The binder, an antibody Fv, covers a surface of β-strands and adjoining loops on the exosporium leader peptide of an unclassified Paenibacillus. All structures here are predicted, and each binding outcome is computed from the modelled interface rather than measured.

Target sequence: MAFNPDGNSFISYPISQGPGVSKGYYSSQIPGLTALVLVENDSADITLTVQVLTYFGDNFSFEVLPGSTYSFNINSIQLIGILSSSGTGIATGTLALFPSFGFPLFSNSRTVQG

Starting design: VH: DVQLQESGPSLVKPSQTLSLTCSVTGDSITSGPWSWIRKFPGNRLEYMGYVDAIGDTYYNPSLKSRISITRDTSKNQYYLDLNSVTTEDTATYYCANITKGYWGQGTLVTVSA VL: DIVLTQSPATLSVTPGNSVSLSCRASQSVLKILHWYQQKSHESPRLLIKYASERASGIPSRFSGSGSGTDFTLSINSVETEDFGMYFCQQNLAESYTFGGGTKLEIK

The two are predicted to dock like this:
């Protein structure tokens, strides 16, 4: 379970996947996790498309270009998958989730909106 | 000039393992995900799973206890093993790279006593 | 997981006329929906990717539209080589599913 009732924790998953696949990284039971979602793309030439399914049928997709970071708030997360574009080598990066039940774990965050 | 060719038995008995080979020419199997897909009588398609460029696999949850997809990069081939088959596994089996649009010609496998 | 329902199951058309094929998803797949053609005794052929982008070498009479749950493949002025099966496919968030198909046949 990714949620920490102390209010000062986050969950971090290393991203590692070949090009051209959609791989799941996080899932939650109803009612789902409400969190700030941060994706750091450390890949050289692979774009990561972050795909989020929610329990209310509102699904989201965000592109994170090579070398970029993107963050956003999502309610009631059911599943987070990451689709890697065509490219060479291995797509790498970090998926971090910051549950929303108090003060944020980071004092500042910067988002590159695609 | 990318070509995919399925090979293996056309008849398998129930409870046995169905084993197929996909031979890829014109592209490296380390270049992207390589999938197995089957078409049942009645034209229903089922995505079975893939092995990707770094050797990671994904399996359709409905098959996860019975399926294995492996590869041999030196032969530029990848493989399907489907254990404990029943007559419901009778289908035309395709190897494919669906993101690039490459498909083999398909091989009919009949599961019959 | 995500169910794709194609309609109609069979569509009869006279060559030269235009048709539309429907694919409906049980939940939003955004624009991550693809269309394939499969003629008799051939392997599937990618026609449209990401709802509306024609694959390389696909004639302009094929077009796709839609997002979310409702998608359409349109064939303007059907040619005799277009008869066969048409499938939609999605791969949103680790889910990989196909629709049941629409058979396009000569009227």
């Amino acid at each position: 379970m990714a949620f920490n009732p102390d209010g000062n924790s986050f969950i971090s998953y290393p991203i590692s996947q070949g090009p051209g696949v959609s791989k799941g990284y996080y899932s939650s039971q109803i009612p789902g996790l409400t969190a700030l979602v941060l994706v750091e793309n450390d890949s050289a030439d692979i774009t990561l498309t972050v795909q989020v399914l929610t329990y209310f049928g509102d699904n989201f997709s965000f592109e994170v270009l090579p070398g970029s970071t993107y963050s956003f708030n999502i309610n009631s997360i059911q599943l987070i998958g990451i689709l890697s574009s065509s490219g060479t080598g291995i797509a790498t990066g970090t998926l971090a989730l910051f549950p929303s039940f108090g003060f944020p774990l980071f004092s500042n965050s910067r988002t590159v909106q695609g | 000039d990318v070509q995919l060719q399925e090979s293996g038995p056309s008849l398998v008995k129930p409870s046995q393992t169905l084993s197929l080979t996909c031979s890829v020419t014109g592209d490296s199997i380390t270049s992207g995900p390589w999938s197995w897909i089957r078409k049942f009588p009645g034209n229903r398609l089922e995505y079975m799973g893939y092995v990707d460029a770094i050797g990671d696999t994904y399996y359709n949850p409905s098959l996860k206890s019975r399926i294995s997809i492996t590869r041999d990069t030196s032969k530029n081939q990848y493989y399907l093993d489907l254990n404990s088959v029943t007559t419901e596994d009778t289908a035309t089996y395709y190897c494919a790279n669906i993101t690039k649009g490459y498909w083999g010609q398909g091989t009919l496998v009949t599961v019959s006593a | 997981d995500i169910v794709l329902t194609q309609s109609p199951a069979t569509l009869s058309v006279t060559p030269g006329n235009s048709v539309s094929l429907s694919c409906r998803a049980s939940q939003s797949v955004l624009k991550i929906l693809h269309w394939y053609q499969q003629k008799s005794h051939e392997s599937p052929r990618l026609l449209i990717k990401y709802a509306s982008e024609r694959a390389s070498g696909i004639p302009s009479r094929f077009s796709g539209s839609g997002s979310g749950t409702d998608f359409t493949l349109s064939i303007n002025s059907v040619e005799t080589e277009d008869f066969g099966m048409y499938f939609c496919q999605q791969n949103l968030a680790e889910s990989y599913t196909f629709g049941g198909g629409t058979k396009l046949e000569i009227k």

Numbering runs sequentially along the heavy chain (HC), the light chain (LC) and the target. Initially, the HC lies against target Q17–V21 and I90 and forms a salt bridge from D56 to target K23. The LC meets target S22, Q51, L53 and N59–S61. Each step is made on the running best and compared with it.

## Step 1: LC E94W

LC E94, in CDR-L3, grazes target S22, K23 and G24. If E94W is made, binding to the target is likely to be comparable. Tryptophan reaches target G24, Y26, L79 and I80, but HC P33 loses target G20, which may offset the gain. The starting design remains the running best.

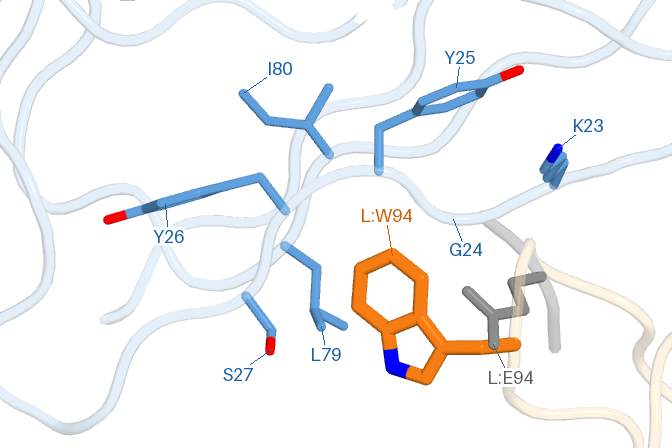
LC E94W near target G24, Y26, L79 and I80, with the old side chain gray, the new one orange and target residues blue. Only one of the repeated predictions is pictured each time, with dashes for its possible hydrogen bonds; some don't hold up in repeat predictions, and the text doesn't count them.

## Step 2: HC G32T + LC Y50F + LC E94L

All three original residues make marginal contacts: HC G32 with target P19, LC Y50 with target L83, and LC E94 with target S22–G24. Predicted affinity for this variant goes down sharply. It has no reliable placement on the target, so the responsible substitution is unknown, and none is kept.

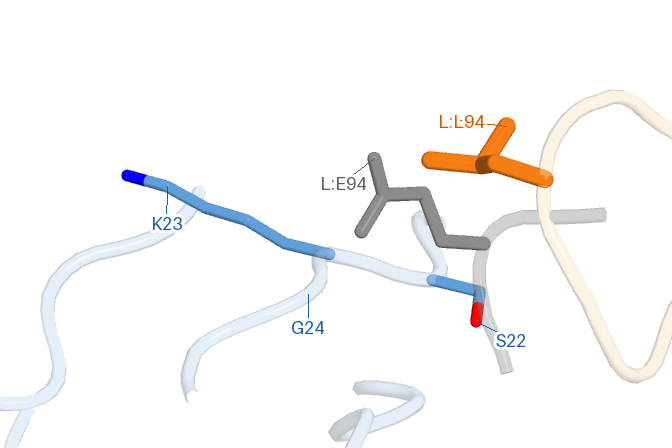
LC E94L beside target S22, K23 and G24, overlaid on the earlier pose.

## Step 3: LC I32T + N91I + Y96M

LC I32 rests against target Q51, LC N91 brushes target S22, Q51 and L83, and LC Y96 hydrogen-bonds to the target S22 backbone. With these substitutions applied, binding is presumably much reduced. The pose becomes uncertain and the set is dropped. Methionine cannot replace the tyrosine hydroxyl, although that loss is not tested alone.

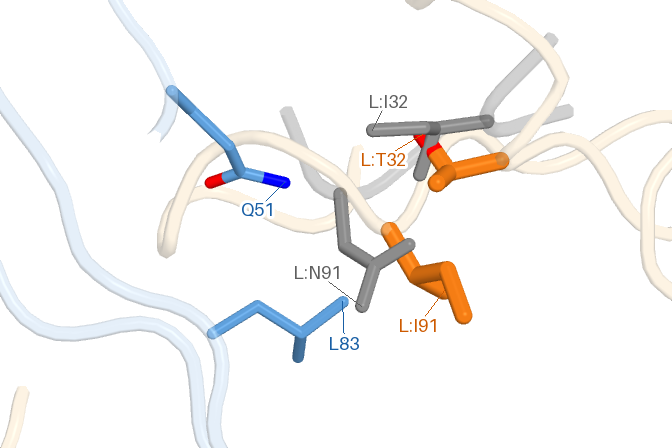
LC N91I and I32T near target Q51 and L83, overlaid on the earlier pose.

## Step 4: LC L92P

LC L92, in CDR-L3, lies against target Q51 and L53. If L92P is made, binding is likely to be far poorer. The variant yields no dependable complex and is discarded. Proline has less reach and constrains the backbone, which may distort the loop.

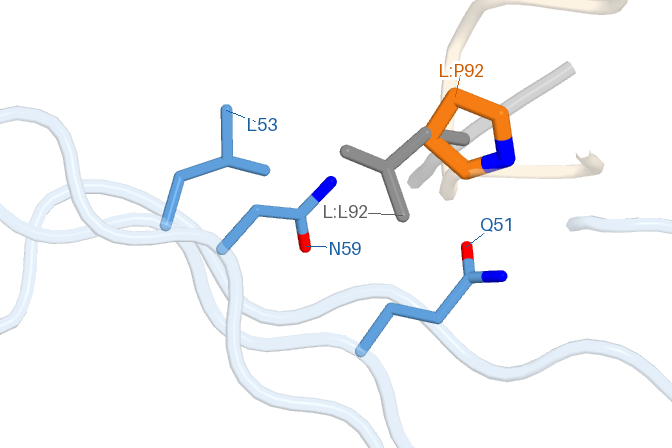
LC L92P with target Q51, L53 and N59.

## Step 5: LC L30F

LC L30, in CDR-L1, contacts target N59, F60 and S61. Predicted affinity for the L30F variant goes up. Phenylalanine retains target N59 and S61 and trades F60 for Q51 and L53, so its flat ring appears to bridge neighboring strands. LC L92 gives up target L53, while LC A93 gains target L79 and LC E94 forms a backbone-to-backbone hydrogen bond with target S22. This variant becomes the running best.

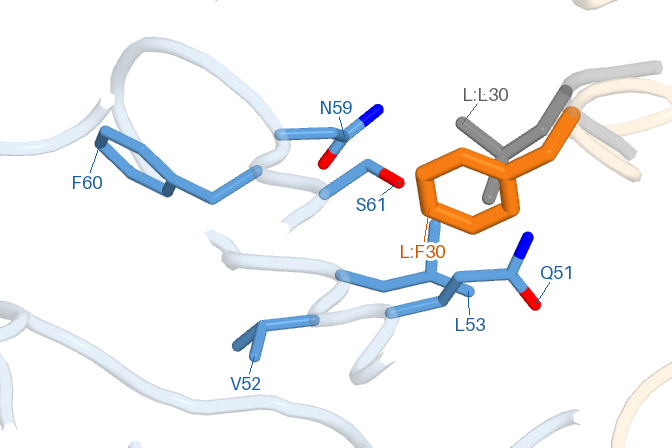
LC L30F among target Q51, L53, N59 and S61, with the old binder overlaid on the new pose.

## Step 6: HC I54L + HC T99V + LC N91D

HC I54 contacts target I90, while HC T99 and LC N91 only skim target G20 and S22, respectively. With this combination applied, binding is presumably greatly reduced. No trustworthy pose emerges, and the set is dropped. Aspartate might place an unpaired charge at the interface, but the substitutions cannot be separated.

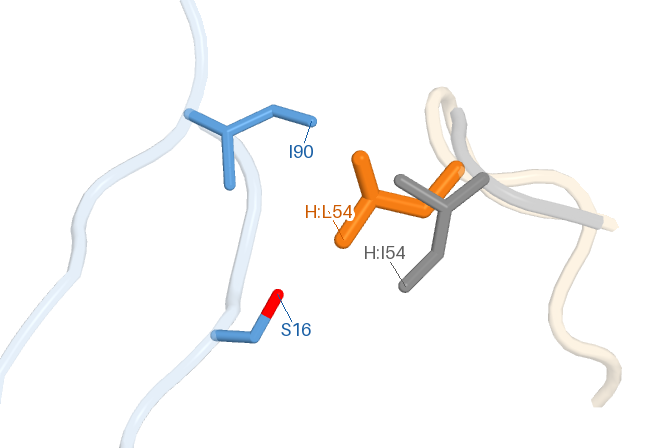
HC I54L near target S16 and I90, overlaid on the earlier pose.

## Step 7: LC A93L

LC A93 touches target L79 and hydrogen-bonds through its backbone to target S22. If A93L is made, binding is likely to be much poorer. The model cannot place the variant with confidence, and alanine stays. Where the backbone approaches the target this closely, there is probably little room for leucine.

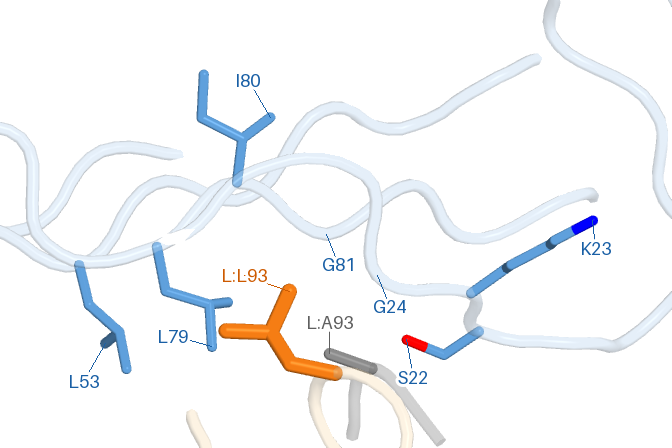
LC A93L near target S22–G24 and L79–G81, overlaid on the earlier pose.

## Step 8: HC A53G + HC T99K + LC I32H

HC A53 and T99 lightly touch target I90 and G20, respectively, and LC I32 sits against target Q51 and L83. Predicted affinity for this variant goes down steeply. Its pose is unresolved and it is set aside. Loop flexibility from glycine, charge from lysine or the shape of histidine could each contribute.

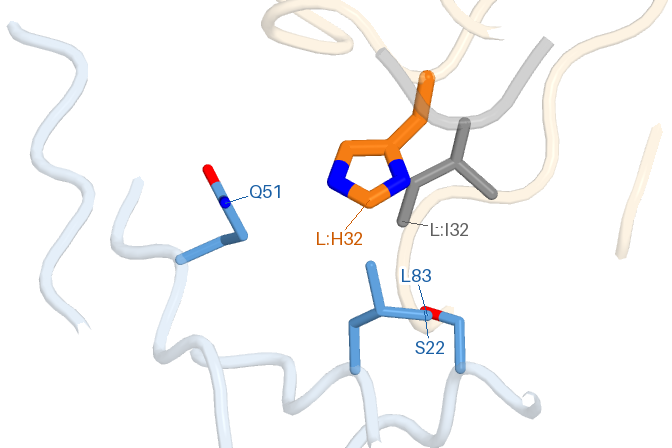
LC I32H with target S22, Q51 and L83.

## Step 9: LC F30W

LC F30 spans target Q51, L53, N59 and S61. With F30W applied, binding is presumably reduced by a wide margin. No convincing complex forms, and phenylalanine stays. Aromatic character alone seems insufficient, and the larger indole may not fit.

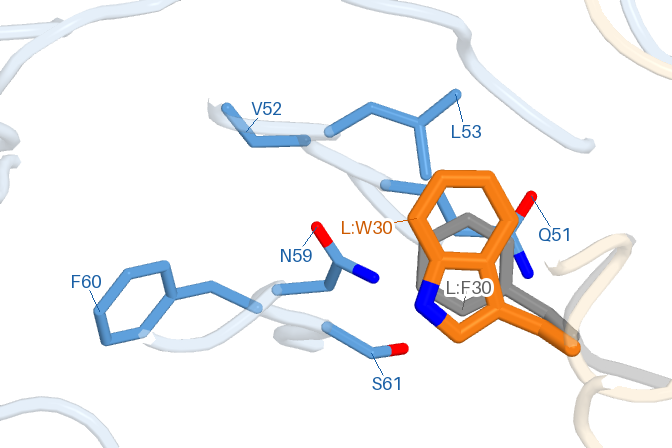
LC F30W among target Q51–L53 and N59–S61, overlaid on the earlier pose.

## Step 10: LC L92F

In the running best, LC L92 makes only glancing contact with target S22, Q51 and L53. If L92F is made, binding is likely to be far better. The ring lies against target Q51, L53, L79 and G81, while LC A93 loses target L79. Phenylalanine plausibly fills the space over the side-chain-free G81 and buries part of both target leucines. The running best now carries LC L30F + L92F.

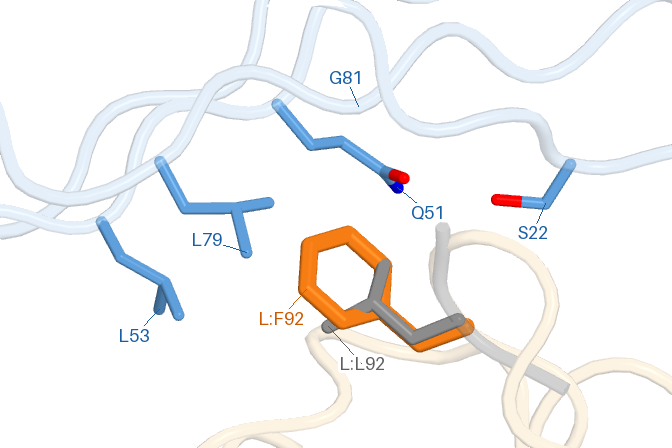
LC L92F with target Q51, L53, L79 and G81.

## Step 11: LC F30N

LC F30 now covers target Q51, V52, L53, N59 and S61. Predicted affinity for the F30N variant goes down markedly. Its placement is unreliable and it is not retained. A small amide probably cannot cover this patch, even though several of the target residues are polar.

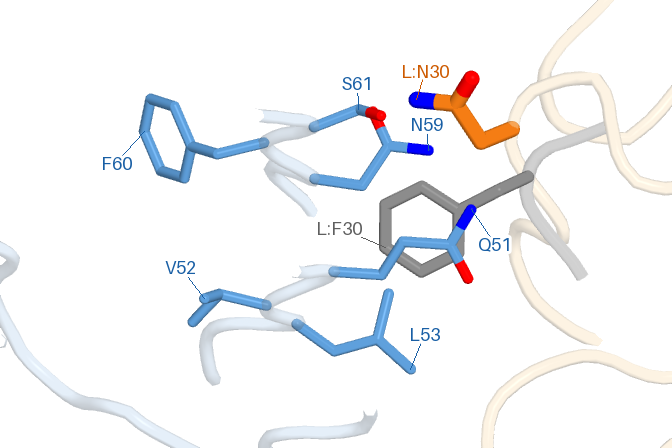
LC F30N near target Q51–L53 and N59–S61.

## Step 12: LC F30L

This substitution restores the original leucine in place of LC F30, the ring linking target Q51–L53 with N59 and S61. With F30L applied, binding is presumably much reduced. Leucine reaches only target N59, and LC I32 loses target L83. New contacts from HC P33 to target G20 and HC D52 to the target G18 backbone apparently do not compensate. F30 stays, and seems to matter even with LC F92 present.

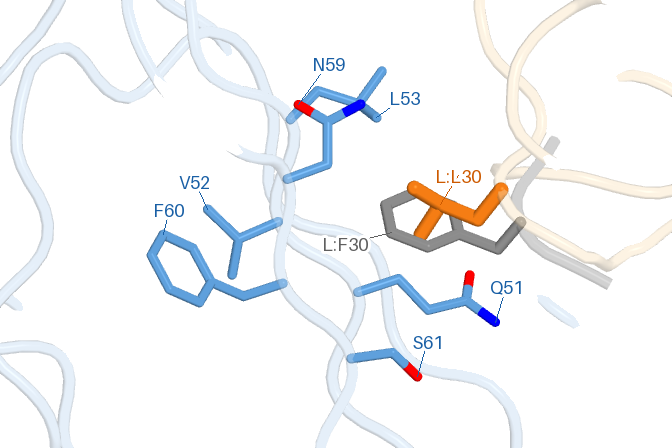
LC F30L near target Q51–L53 and N59–S61.

## Step 13: HC D52F

HC D52, in CDR-H2, just touches target G18, whose backbone it hydrogen-bonds in the starting design. If D52F is made, binding is likely to be far poorer. The variant has no well-defined pose and is dropped. A bulky ring may crowd this target loop, and it cannot make the same hydrogen bond.

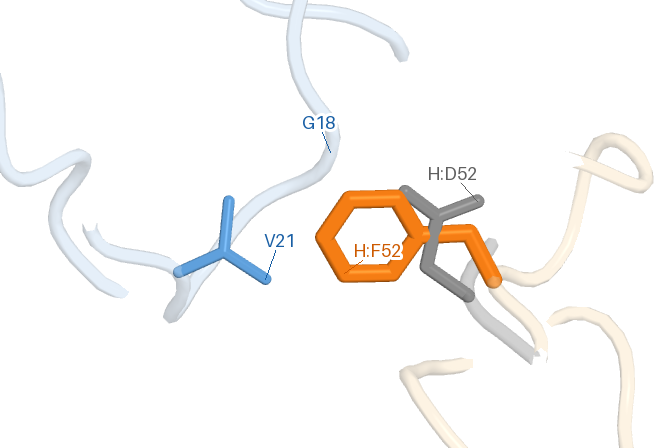
HC D52F beside target G18 and V21, overlaid on the earlier pose.

## Step 14: HC I54L + LC S28A + LC F92I

HC I54 contacts target Q17 and I90, LC S28 brushes target L53 and N59, and LC F92 covers target Q51, L53, L79 and G81. Predicted affinity for this variant goes down substantially. HC L54 keeps both partners and LC A28 still grazes target N59, but LC I92 retains only target Q51. The pose shifts, and LC F30 loses target Q51–L53. Removal of the ring is the likeliest cause, though it is not isolated. The running best is unchanged.

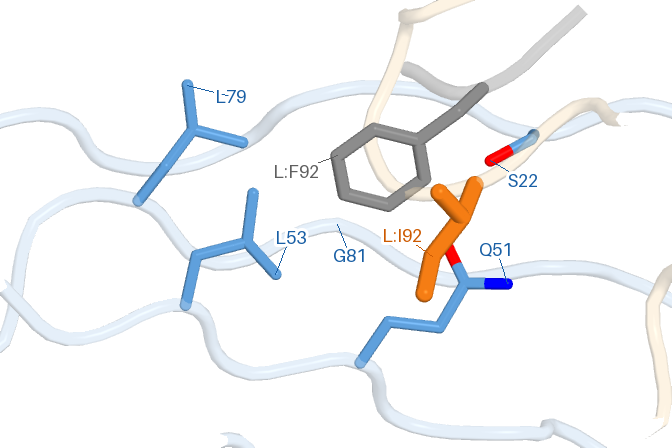
LC F92I with target Q51, L53, L79 and G81.

## Step 15: LC Y50K

LC Y50, in CDR-L2, rests on target L83. With Y50K applied, binding is presumably reduced. Lysine makes no persistent target contact, probably because a flexible, charged side chain is a poor partner for leucine. Tyrosine stays.

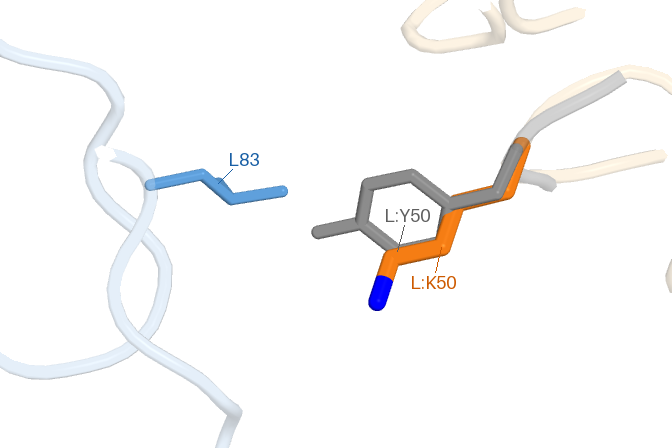
LC Y50K near target L83.

## Step 16: HC Y58L + HC T99V + LC I32N

HC Y58 has no stable target contact, HC T99 skims target G20, and LC I32 lies against target L83. If these substitutions are made, binding is likely to be better. HC L58 remains out of contact, HC V99 settles against target G20, and LC N32 hydrogen-bonds to target Q51.

Elsewhere, HC D52 bonds to the target G18 backbone, HC D56 forms its salt bridge with target K23, and the LC N91 backbone bonds to target S22. LC F30 loses target L53, and LC E94 loses its backbone bond to target S22. The added polar pairing and closer nonpolar contact may both help, but no single substitution can be credited. All three are kept.

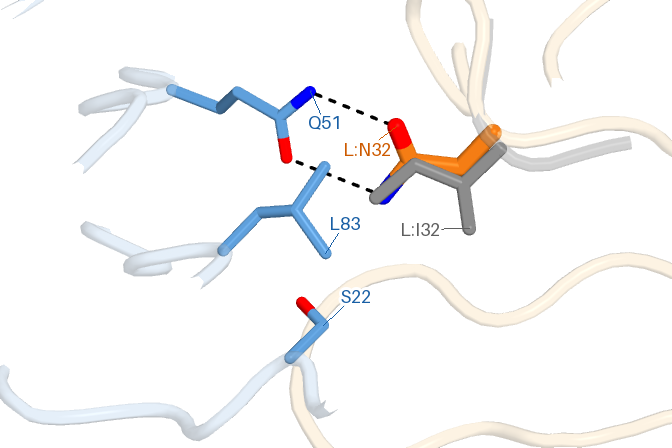
LC I32N with target S22, Q51 and L83.

## The final design

The best design overall carries HC Y58L + T99V and LC L30F + I32N + L92F. Its interface is modelled with confidence, and its predicted binding is far better than that of the starting design.

Final design: VH: DVQLQESGPSLVKPSQTLSLTCSVTGDSITSGPWSWIRKFPGNRLEYMGYVDAIGDTLYNPSLKSRISITRDTSKNQYYLDLNSVTTEDTATYYCANIVKGYWGQGTLVTVSA VL: DIVLTQSPATLSVTPGNSVSLSCRASQSVFKNLHWYQQKSHESPRLLIKYASERASGIPSRFSGSGSGTDFTLSINSVETEDFGMYFCQQNFAESYTFGGGTKLEIK

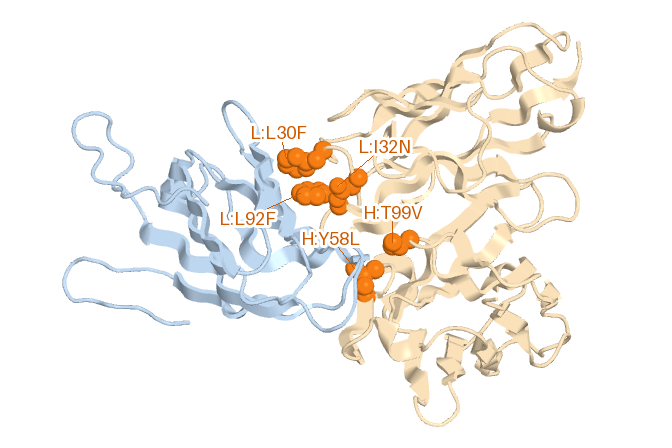
The final complex, with the target pale blue, the binder pale orange and side chains that differ from the start as orange spheres.

## What the predictions favor

The clearest preference is for phenylalanine at LC 30 and LC 92, on either side of target Q51. F30 extends to target V52, N59 and S61, and F92 to target L79. Leucine is predicted to be weaker at both positions, and the predictions also disfavor tryptophan or asparagine at LC 30 and proline at LC 92.

Around these rings, the models favor a small residue at LC 93 and tyrosine over lysine at LC 50, facing target L83. LC N91, A93 and Y96 hydrogen-bond to target S22, while LC 94 tolerates tryptophan without predicted gain. LC N32 against target Q51 and HC V99 against target G20 are supported only as part of a combination.

On the HC, the best model keeps P33 and Y50 against target V21, I54 against target S16, Q17 and I90, and the acidic D56 opposite target K23. HC D52 bonds to the target G18 backbone. The predictions argue against added bulk at HC 52 and LC 93, where the binder closely approaches the target.